Scientist: The target is a Mov34/MPN/PAD-1 family protein from Nitrospirota: MKLNKETLRFIYNHAIQTYPDECCGIVTGKAEQQVAHACQNIQDLLHQQDPLRYPRTARIAYTIDPKEADRIISQALQNAQDVMAFYHSHPDHDAYFSEEDVAAQTVFGEPQWPQALQVVVSVKLGLINALKCYKWNDVSQKFKEADSCTD

The starting binder is a nanobody: QVQLVESGGGLVQAGGSLRLSCAASGNIRFFIAYGWYRQTPGSQRELVATIMRRLPIFAGNTNYVDSVKGRFTISGDNAKNTVYLQMSSLKPEDTAVYYCNLVEGGFGDVNKENYWGQGTQVTVSS

Predicted structure:
Amino acid sequence: MKLNKETLRFIYNHAIQTYPDECCGIVTGKAEQQVAHACQNIQDLLHQQDPLRYPRTARIAYTIDPKEADRIISQALQNAQDVMAFYHSHPDHDAYFSEEDVAAQTVFGEPQWPQALQVVVSVKLGLINALKCYKWNDVSQKFKEADSCTD
Amino acid sequence: QVQLVESGGGLVQAGGSLRLSCAASGNIRFFIAYGWYRQTPGSQRELVATIMRRLPIFAGNTNYVDSVKGRFTISGDNAKNTVYLQMSSLKPEDTAVYYCNLVEGGFGDVNKENYWGQGTQVTVSS
């Protein structure tokens, strides 16, 4: 599965507009028919409400509002579409898929969305620096960097 | 704040069936999965079956340990905040205390809270 040019442009614009905070979102659709959904990063709200439980801020972490995610995914599945990708940005850091990112996408050692692409965008000094994609590999039981995820 | 209550255990002859239930109550912010575990004295808890929430329903994302495949079925009822384990073709080696586990979390870098029930005894006689 590859991100089409329109989806990439959306993701890049979202990452730039959200800098210096992490952006986050969901891509739904089928094959070349892709819809990117910019999601609210509620990490600062969580941190403000309970800094002991949520010590990280939106500058270094993200959380998609579960009600927003539920609505986006439910509408896609009702329309016979798929969850194609999750994306987020790393402001002023390289693109990589951290242990926290793995934890966000797994439970019981299994991926919640094994077919979904995991997209990380590096934004440095307000400019796109890199994009990397990861996908669950059933053989290794790990997320692996995808060889190519763009058109 | 979240309580899990298992029920449905008991004594059954080999080849028989039981249905375990796990009812969740309390202030559940958002859950992403249920698991059934079992434990015999002196051993670590063994994961038996999982059902993951693939929004909006518990849709098709179930997993089983090899020893119970084809005999056990996990299912969920979102409206009742309840998960079930249908156990058939029971064997003496299925004898254990069965525990329900609920994983509460969200999308992103949040702590995943784990809640456990008290356990329900399943005893399979030959």

Where do they meet?

Colleague: Numbering sequentially along each chain, without an antibody scheme, binder A33, Y37, L47, T50 and V103 surround the target loop bearing V107 and F108. CDR3 pairs with the backbone of target Y62 and I64, while CDR2 reaches target D70, on a helix, and Q112 through P114. All structures and outcomes here are computed predictions, not measurements.

Scientist: Binder I32 in CDR1 contacts target V107, and Y34 grazes target F108. F107 in CDR3 rests against target I64, P66, A69, I73 and F86. Would you keep I32V+Y34W+F107Y or drop it?

Colleague: Either way; predicted binding hardly shifts, so the starting design remains the parent, our best so far. Y107 adds a hydrogen bond to target D70, V32 loses steady contact, and W34 still only grazes.

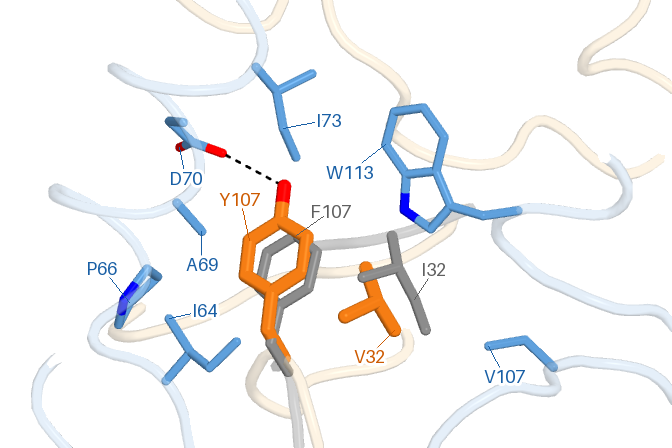
F107Y and I32V near target I64, D70 and V107, with old side chains gray, new ones orange and target residues blue. The close-ups each come from a single predicted structure, whose polar contacts are dashed; the description keeps to bonds found in a majority of the models.

Scientist: G108 in CDR3 brushes target Y62, T63 and A104. Would G108L be preferred over the parent?

Colleague: No, the parent is predicted to bind far better. The variant has no reliable placement; leucine probably crowds the backbone pairing on either side.

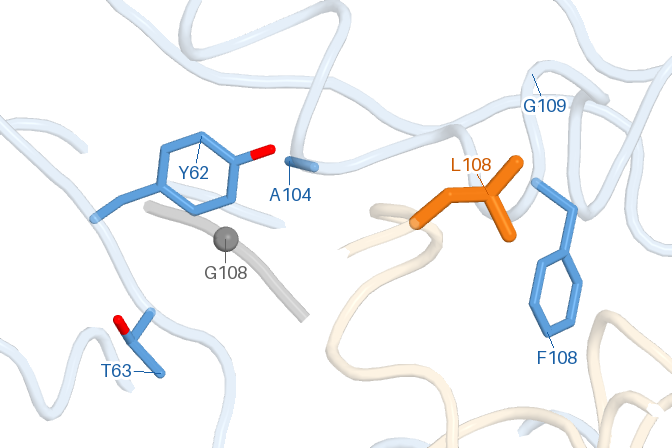
G108L overlaid on the parent's pose, near target Y62, T63 and A104.

Scientist: Binder I32 touches target V107, L55 target D70, and V103 target V107 and F108. With I32M+L55F+V103W, would binding get stronger?

Colleague: No, it is predicted to weaken greatly, leaving no convincing complex. Added bulk may be responsible, but no mutation is isolated.

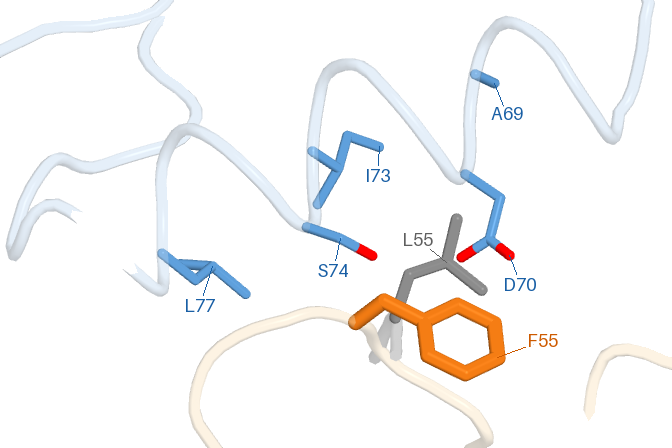
L55F overlaid on the parent's pose, near target D70, I73 and S74.

Scientist: Binder F30 meets target P66, while R54 hydrogen-bonds to target Q112's backbone and contacts W113 and P114. Is F30H+R54H+F107Y likely to reinforce the interaction?

Colleague: No, the prediction leaves it about as is. H30 retains target P66, H54 retains only target W113, and Y107 again bonds to target D70. Gains and losses may cancel.

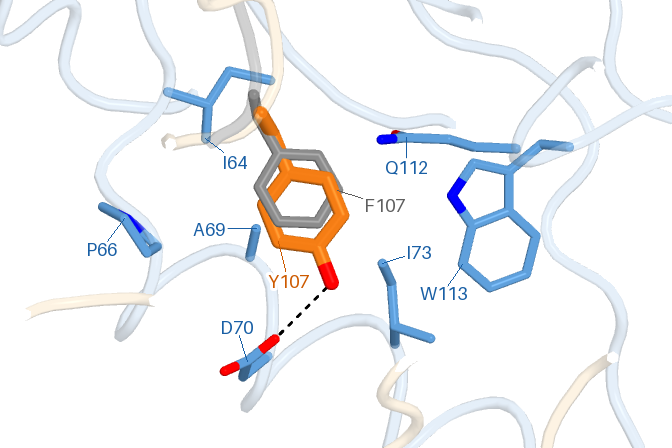
F107Y near target I64, D70 and I73.

Scientist: Binder F107 and D109 pair with the backbone of target I64 and Y62, and R54 leans on target W113. R54S+F107D+D109S: keep or toss?

Colleague: Toss; predicted binding worsens sharply, with no dependable pose. Putting aspartate in a hydrophobic patch is one plausible cause.

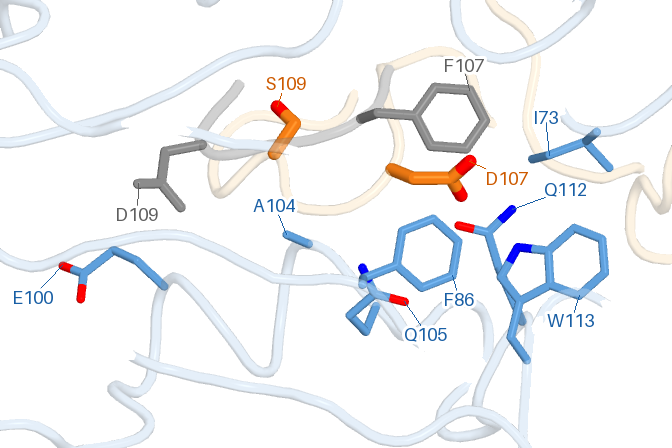
F107D and D109S overlaid on the parent's pose, near target I73, F86 and A104.

Scientist: What would you expect from I32V alone, shortening the side chain against target V107?

Colleague: Essentially no change in predicted binding. V32 loses steady contact while binder F30 gains target S74, so isoleucine's extra carbon seems dispensable here.

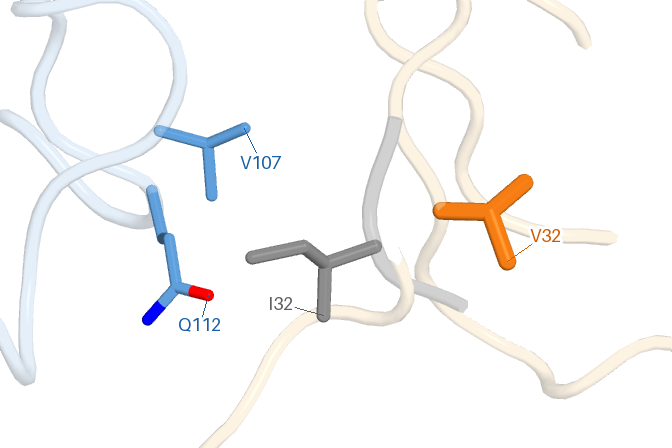
I32V near target V107 and Q112.

Scientist: Binder L55 contacts target D70, G108 brushes target Y62, and N111 hydrogen-bonds to target R53's backbone. Would you keep L55I+G108A+N111M or drop it?

Colleague: Drop it; modelled binding suffers. The new side chains meet target W113, Y62 and R53 respectively, but hydrogen bonds to the backbone of target I64 and Q112 disappear. Even alanine at 108 may disturb the pairing, though this step cannot separate the causes.

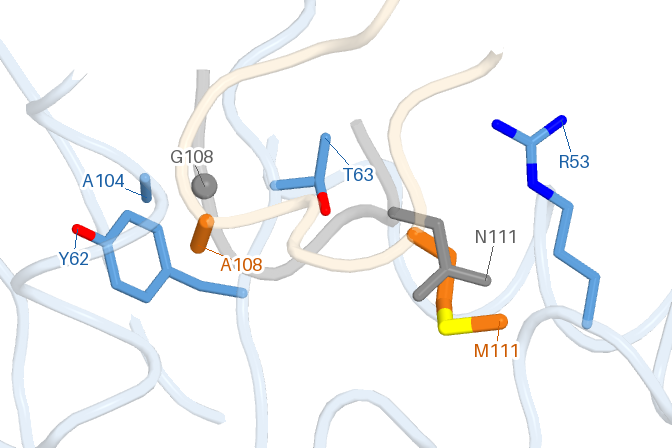
G108A and N111M near target R53, Y62 and T63.

Scientist: Binder V103 contacts target V107 and F108, while G108 and D109 lie along target Y62. Would V103L+G108W+D109K be preferred over the parent?

Colleague: No, predicted binding strongly favors the parent. No trustworthy pose emerges, again consistent with little room at binder position 108.

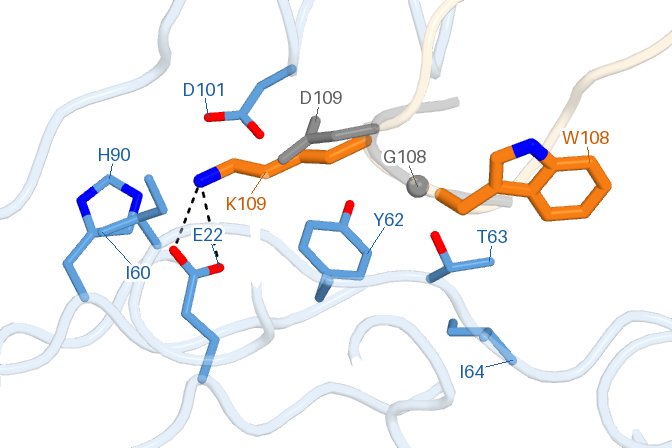
D109K and G108W near target Y62, T63 and I64.

Scientist: In CDR1, R29 skims target P66, F30 rests on it, and G35 grazes target F108. With R29F+F30L+G35R, would binding strengthen?

Colleague: No, it is expected to weaken severely, and placement becomes uncertain. Arginine may be too large and charged beside target F108.

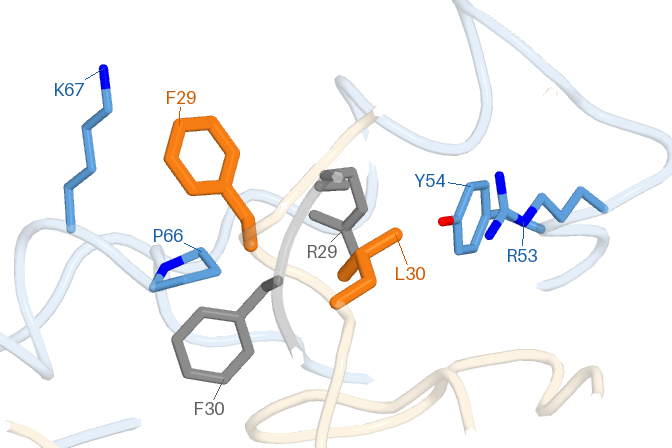
F30L and R29F near target P66 and K67.

Scientist: Binder G35 and G106 lightly touch target F108 and A104 respectively, and R54 contacts target W113. Is G35A+R54G+G106A likely to reinforce the interaction?

Colleague: No, it is predicted to undermine it badly. Without a credible pose, contacts cannot explain why.

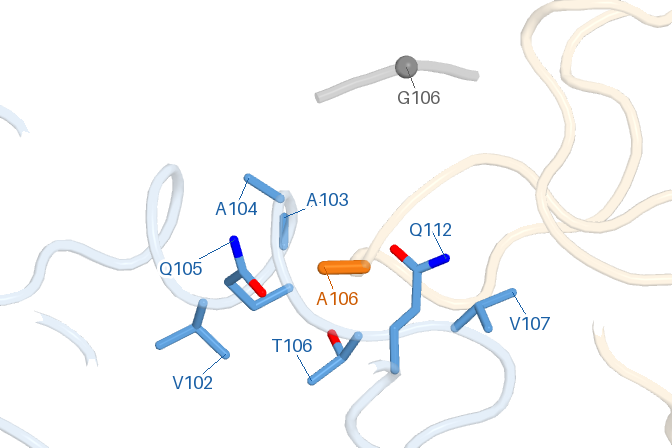
G106A overlaid on the parent's pose, near target A103 and A104.

Scientist: P56 in CDR2 has no lasting contact, G106 skims target A104, and D109 pairs with target Y62. P56S+G106L+D109S: keep or toss?

Colleague: Keep; predicted binding improves, making this the parent. L106 reaches target L46, T63 and P66, while S56 stays uninvolved. S109 loses the backbone bond and binder F107 leaves target P66. Leucine's packing plausibly outweighs those losses, although it isn't tested alone.

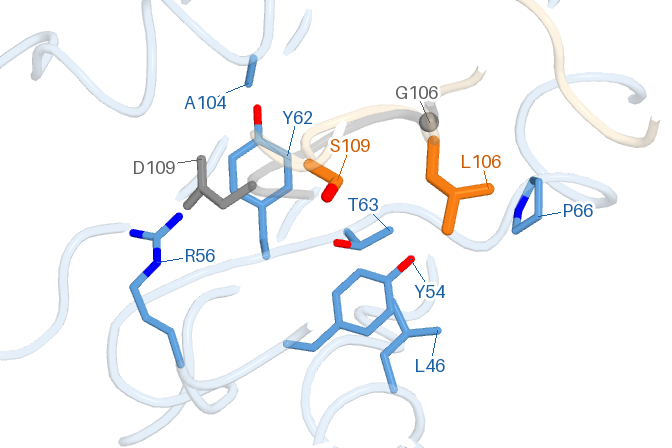
D109S and G106L near target L46, Y62, T63 and P66.

Scientist: Binder Y34 only grazes target F108. What would you expect Y34V to do to binding?

Colleague: Strengthen it, by the prediction, so it joins the parent. V34 also just grazes that residue, leaving the gain unexplained by contacts.

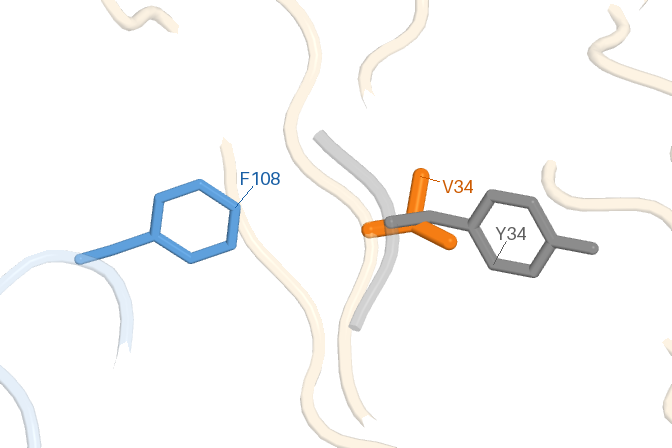
Y34V near target F108.

Scientist: Binder I32 now contacts target V107 and Q112. Would you keep I32T or drop it?

Colleague: Drop it; computed binding suffers greatly. T32 retains only target Q112, while binder F30 gains target D70. Valine loses the target V107 contact harmlessly in the earlier parent, so threonine's polarity or the changed background may matter.

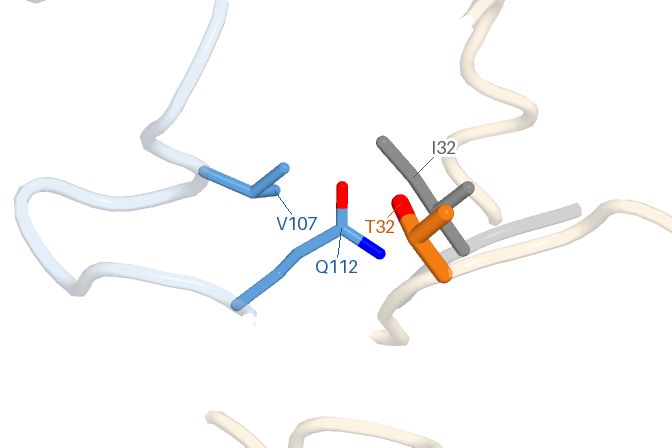
I32T near target V107 and Q112.

Scientist: Binder V34 skims target F108, V103 presses against it, and S109 brushes target Y62. Would V34I+V103Y+S109D be preferred over the parent?

Colleague: No, the parent's predicted binding is far better, and the variant finds no clear placement. Like tryptophan earlier, tyrosine at 103 may crowd the target loop.

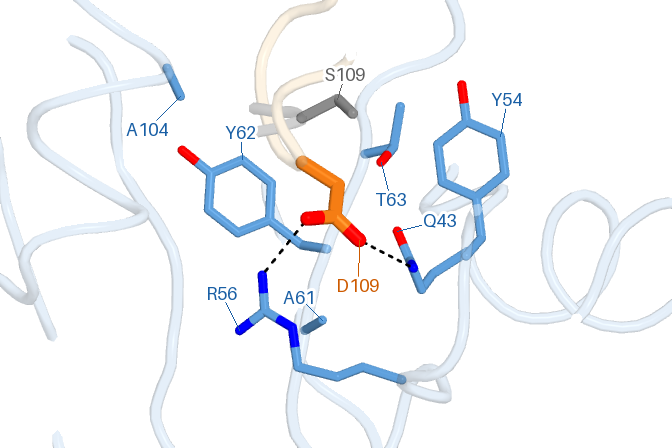
S109D near target Y54, Y62 and T63.

Scientist: Binder M52 contacts target V107 and E110. F107 touches target I64, A69, I73 and F86, and V110 meets target E100. With M52H+F107V+V110P, would binding get stronger?

Colleague: Yes, it is predicted to, and this becomes the parent. H52 hydrogen-bonds to target E110 and Q112, and binder T50 and I32 add bonds to those same residues. Binder V107 keeps the backbone pairing and contacts with target I64 and F86, while P110 adds target A103. Histidine may suit this polar edge and proline may stiffen CDR3, but their contributions aren't separated.

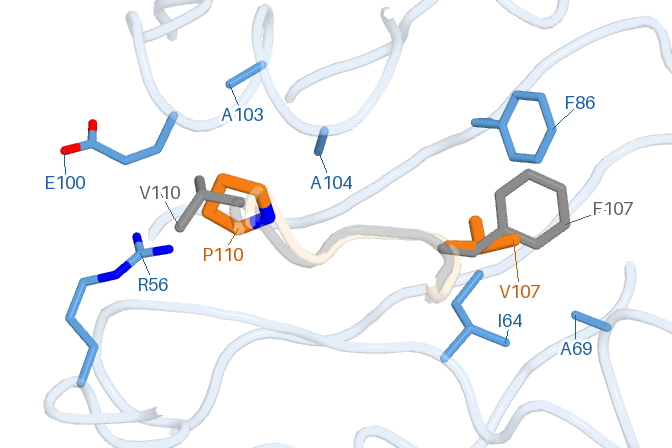
F107V and V110P near target I64, F86, E100 and A103.

Scientist: Binder I32 contacts target V107 and Q112, binder R53 skims target D70, Q112 and W113, and N101 grazes target F108. Is I32L+R53L+N101F likely to reinforce the interaction?

Colleague: No, modelled binding falls steeply. L32 preserves its contacts, L53 skims target Q112, and F101 settles against target F108. However, binder T50 loses target E110 and R54 loses target L77, suggesting that the added packing displaces useful contacts.

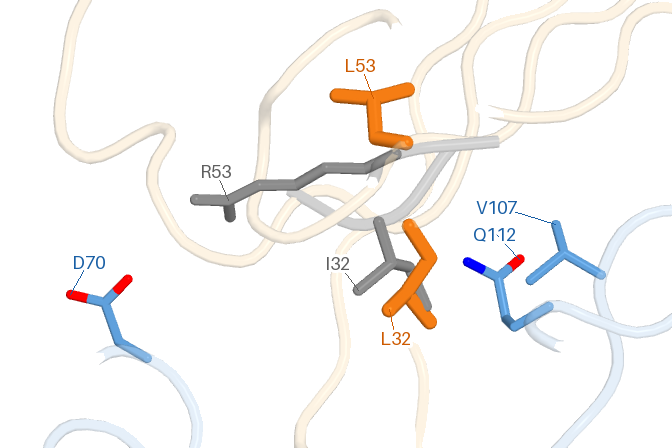
I32L and R53L near target D70, V107 and Q112.

Scientist: Binder A33 contacts target V107 and F108, L55 now meets target S74 and L77, and N111 bonds to target R53. A33P+L55K+N111G: keep or toss?

Colleague: Toss; predicted binding is much worse. P33 adds target Q112, but K55 and G111 make only glancing contact. The binder shifts, with F30 leaving target P66 and I32 losing target V107 and its bond to target Q112. Several anchors probably loosen together.

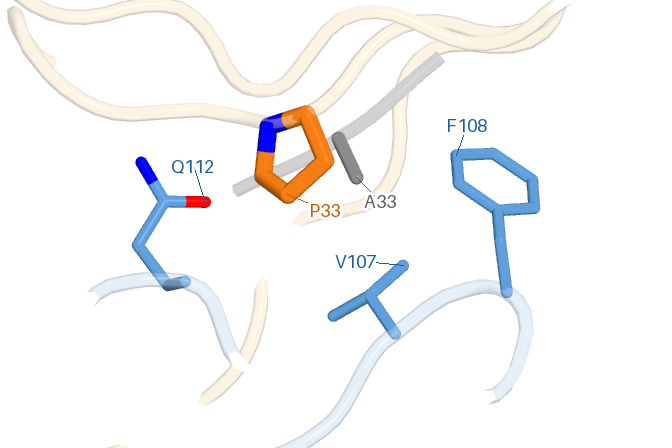
A33P near target V107, F108 and Q112.

Scientist: Which design is best overall?

Colleague: The one carrying Y34V+M52H+P56S+G106L+F107V+D109S+V110P, with a confidently modelled interface and far better predicted binding than the start: QVQLVESGGGLVQAGGSLRLSCAASGNIRFFIAVGWYRQTPGSQRELVATIHRRLSIFAGNTNYVDSVKGRFTISGDNAKNTVYLQMSSLKPEDTAVYYCNLVEGLVGSPNKENYWGQGTQVTVSS

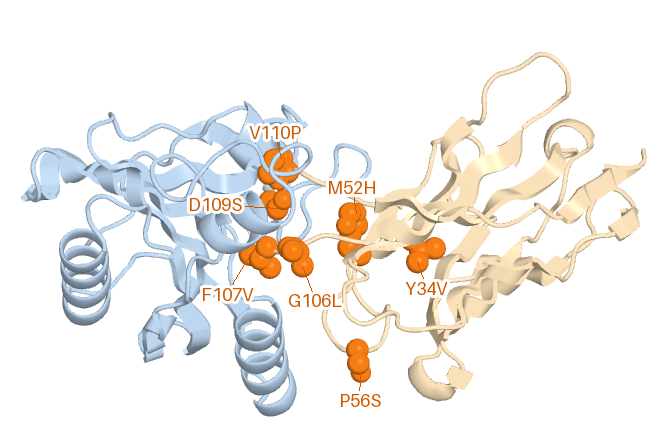
The final complex, with target pale blue, binder pale orange and mutated side chains as orange spheres.

Scientist: What does this target want from a binder?

Colleague: The predictions favor a largely hydrophobic cradle for target V107 and F108, built from binder I32, A33, Y37, L47 and V103, with valine nearby at 34. Beside it, they favor polar partners: binder T50, H52 and N63 hydrogen-bond to target E110, and H52 also to target Q112.

In CDR3, they favor leucine at 106, a hydrophobic residue at 107 pairing with target I64's backbone, glycine at 108 and proline at 110. Binder N111 and E113 hold target R53 through a hydrogen bond and a salt bridge.

The clearest things to avoid are leucine at binder 108 and threonine at 32. Combined mutations also suggest avoiding aromatics at 103, charge at 107 and anything larger than glycine at 35.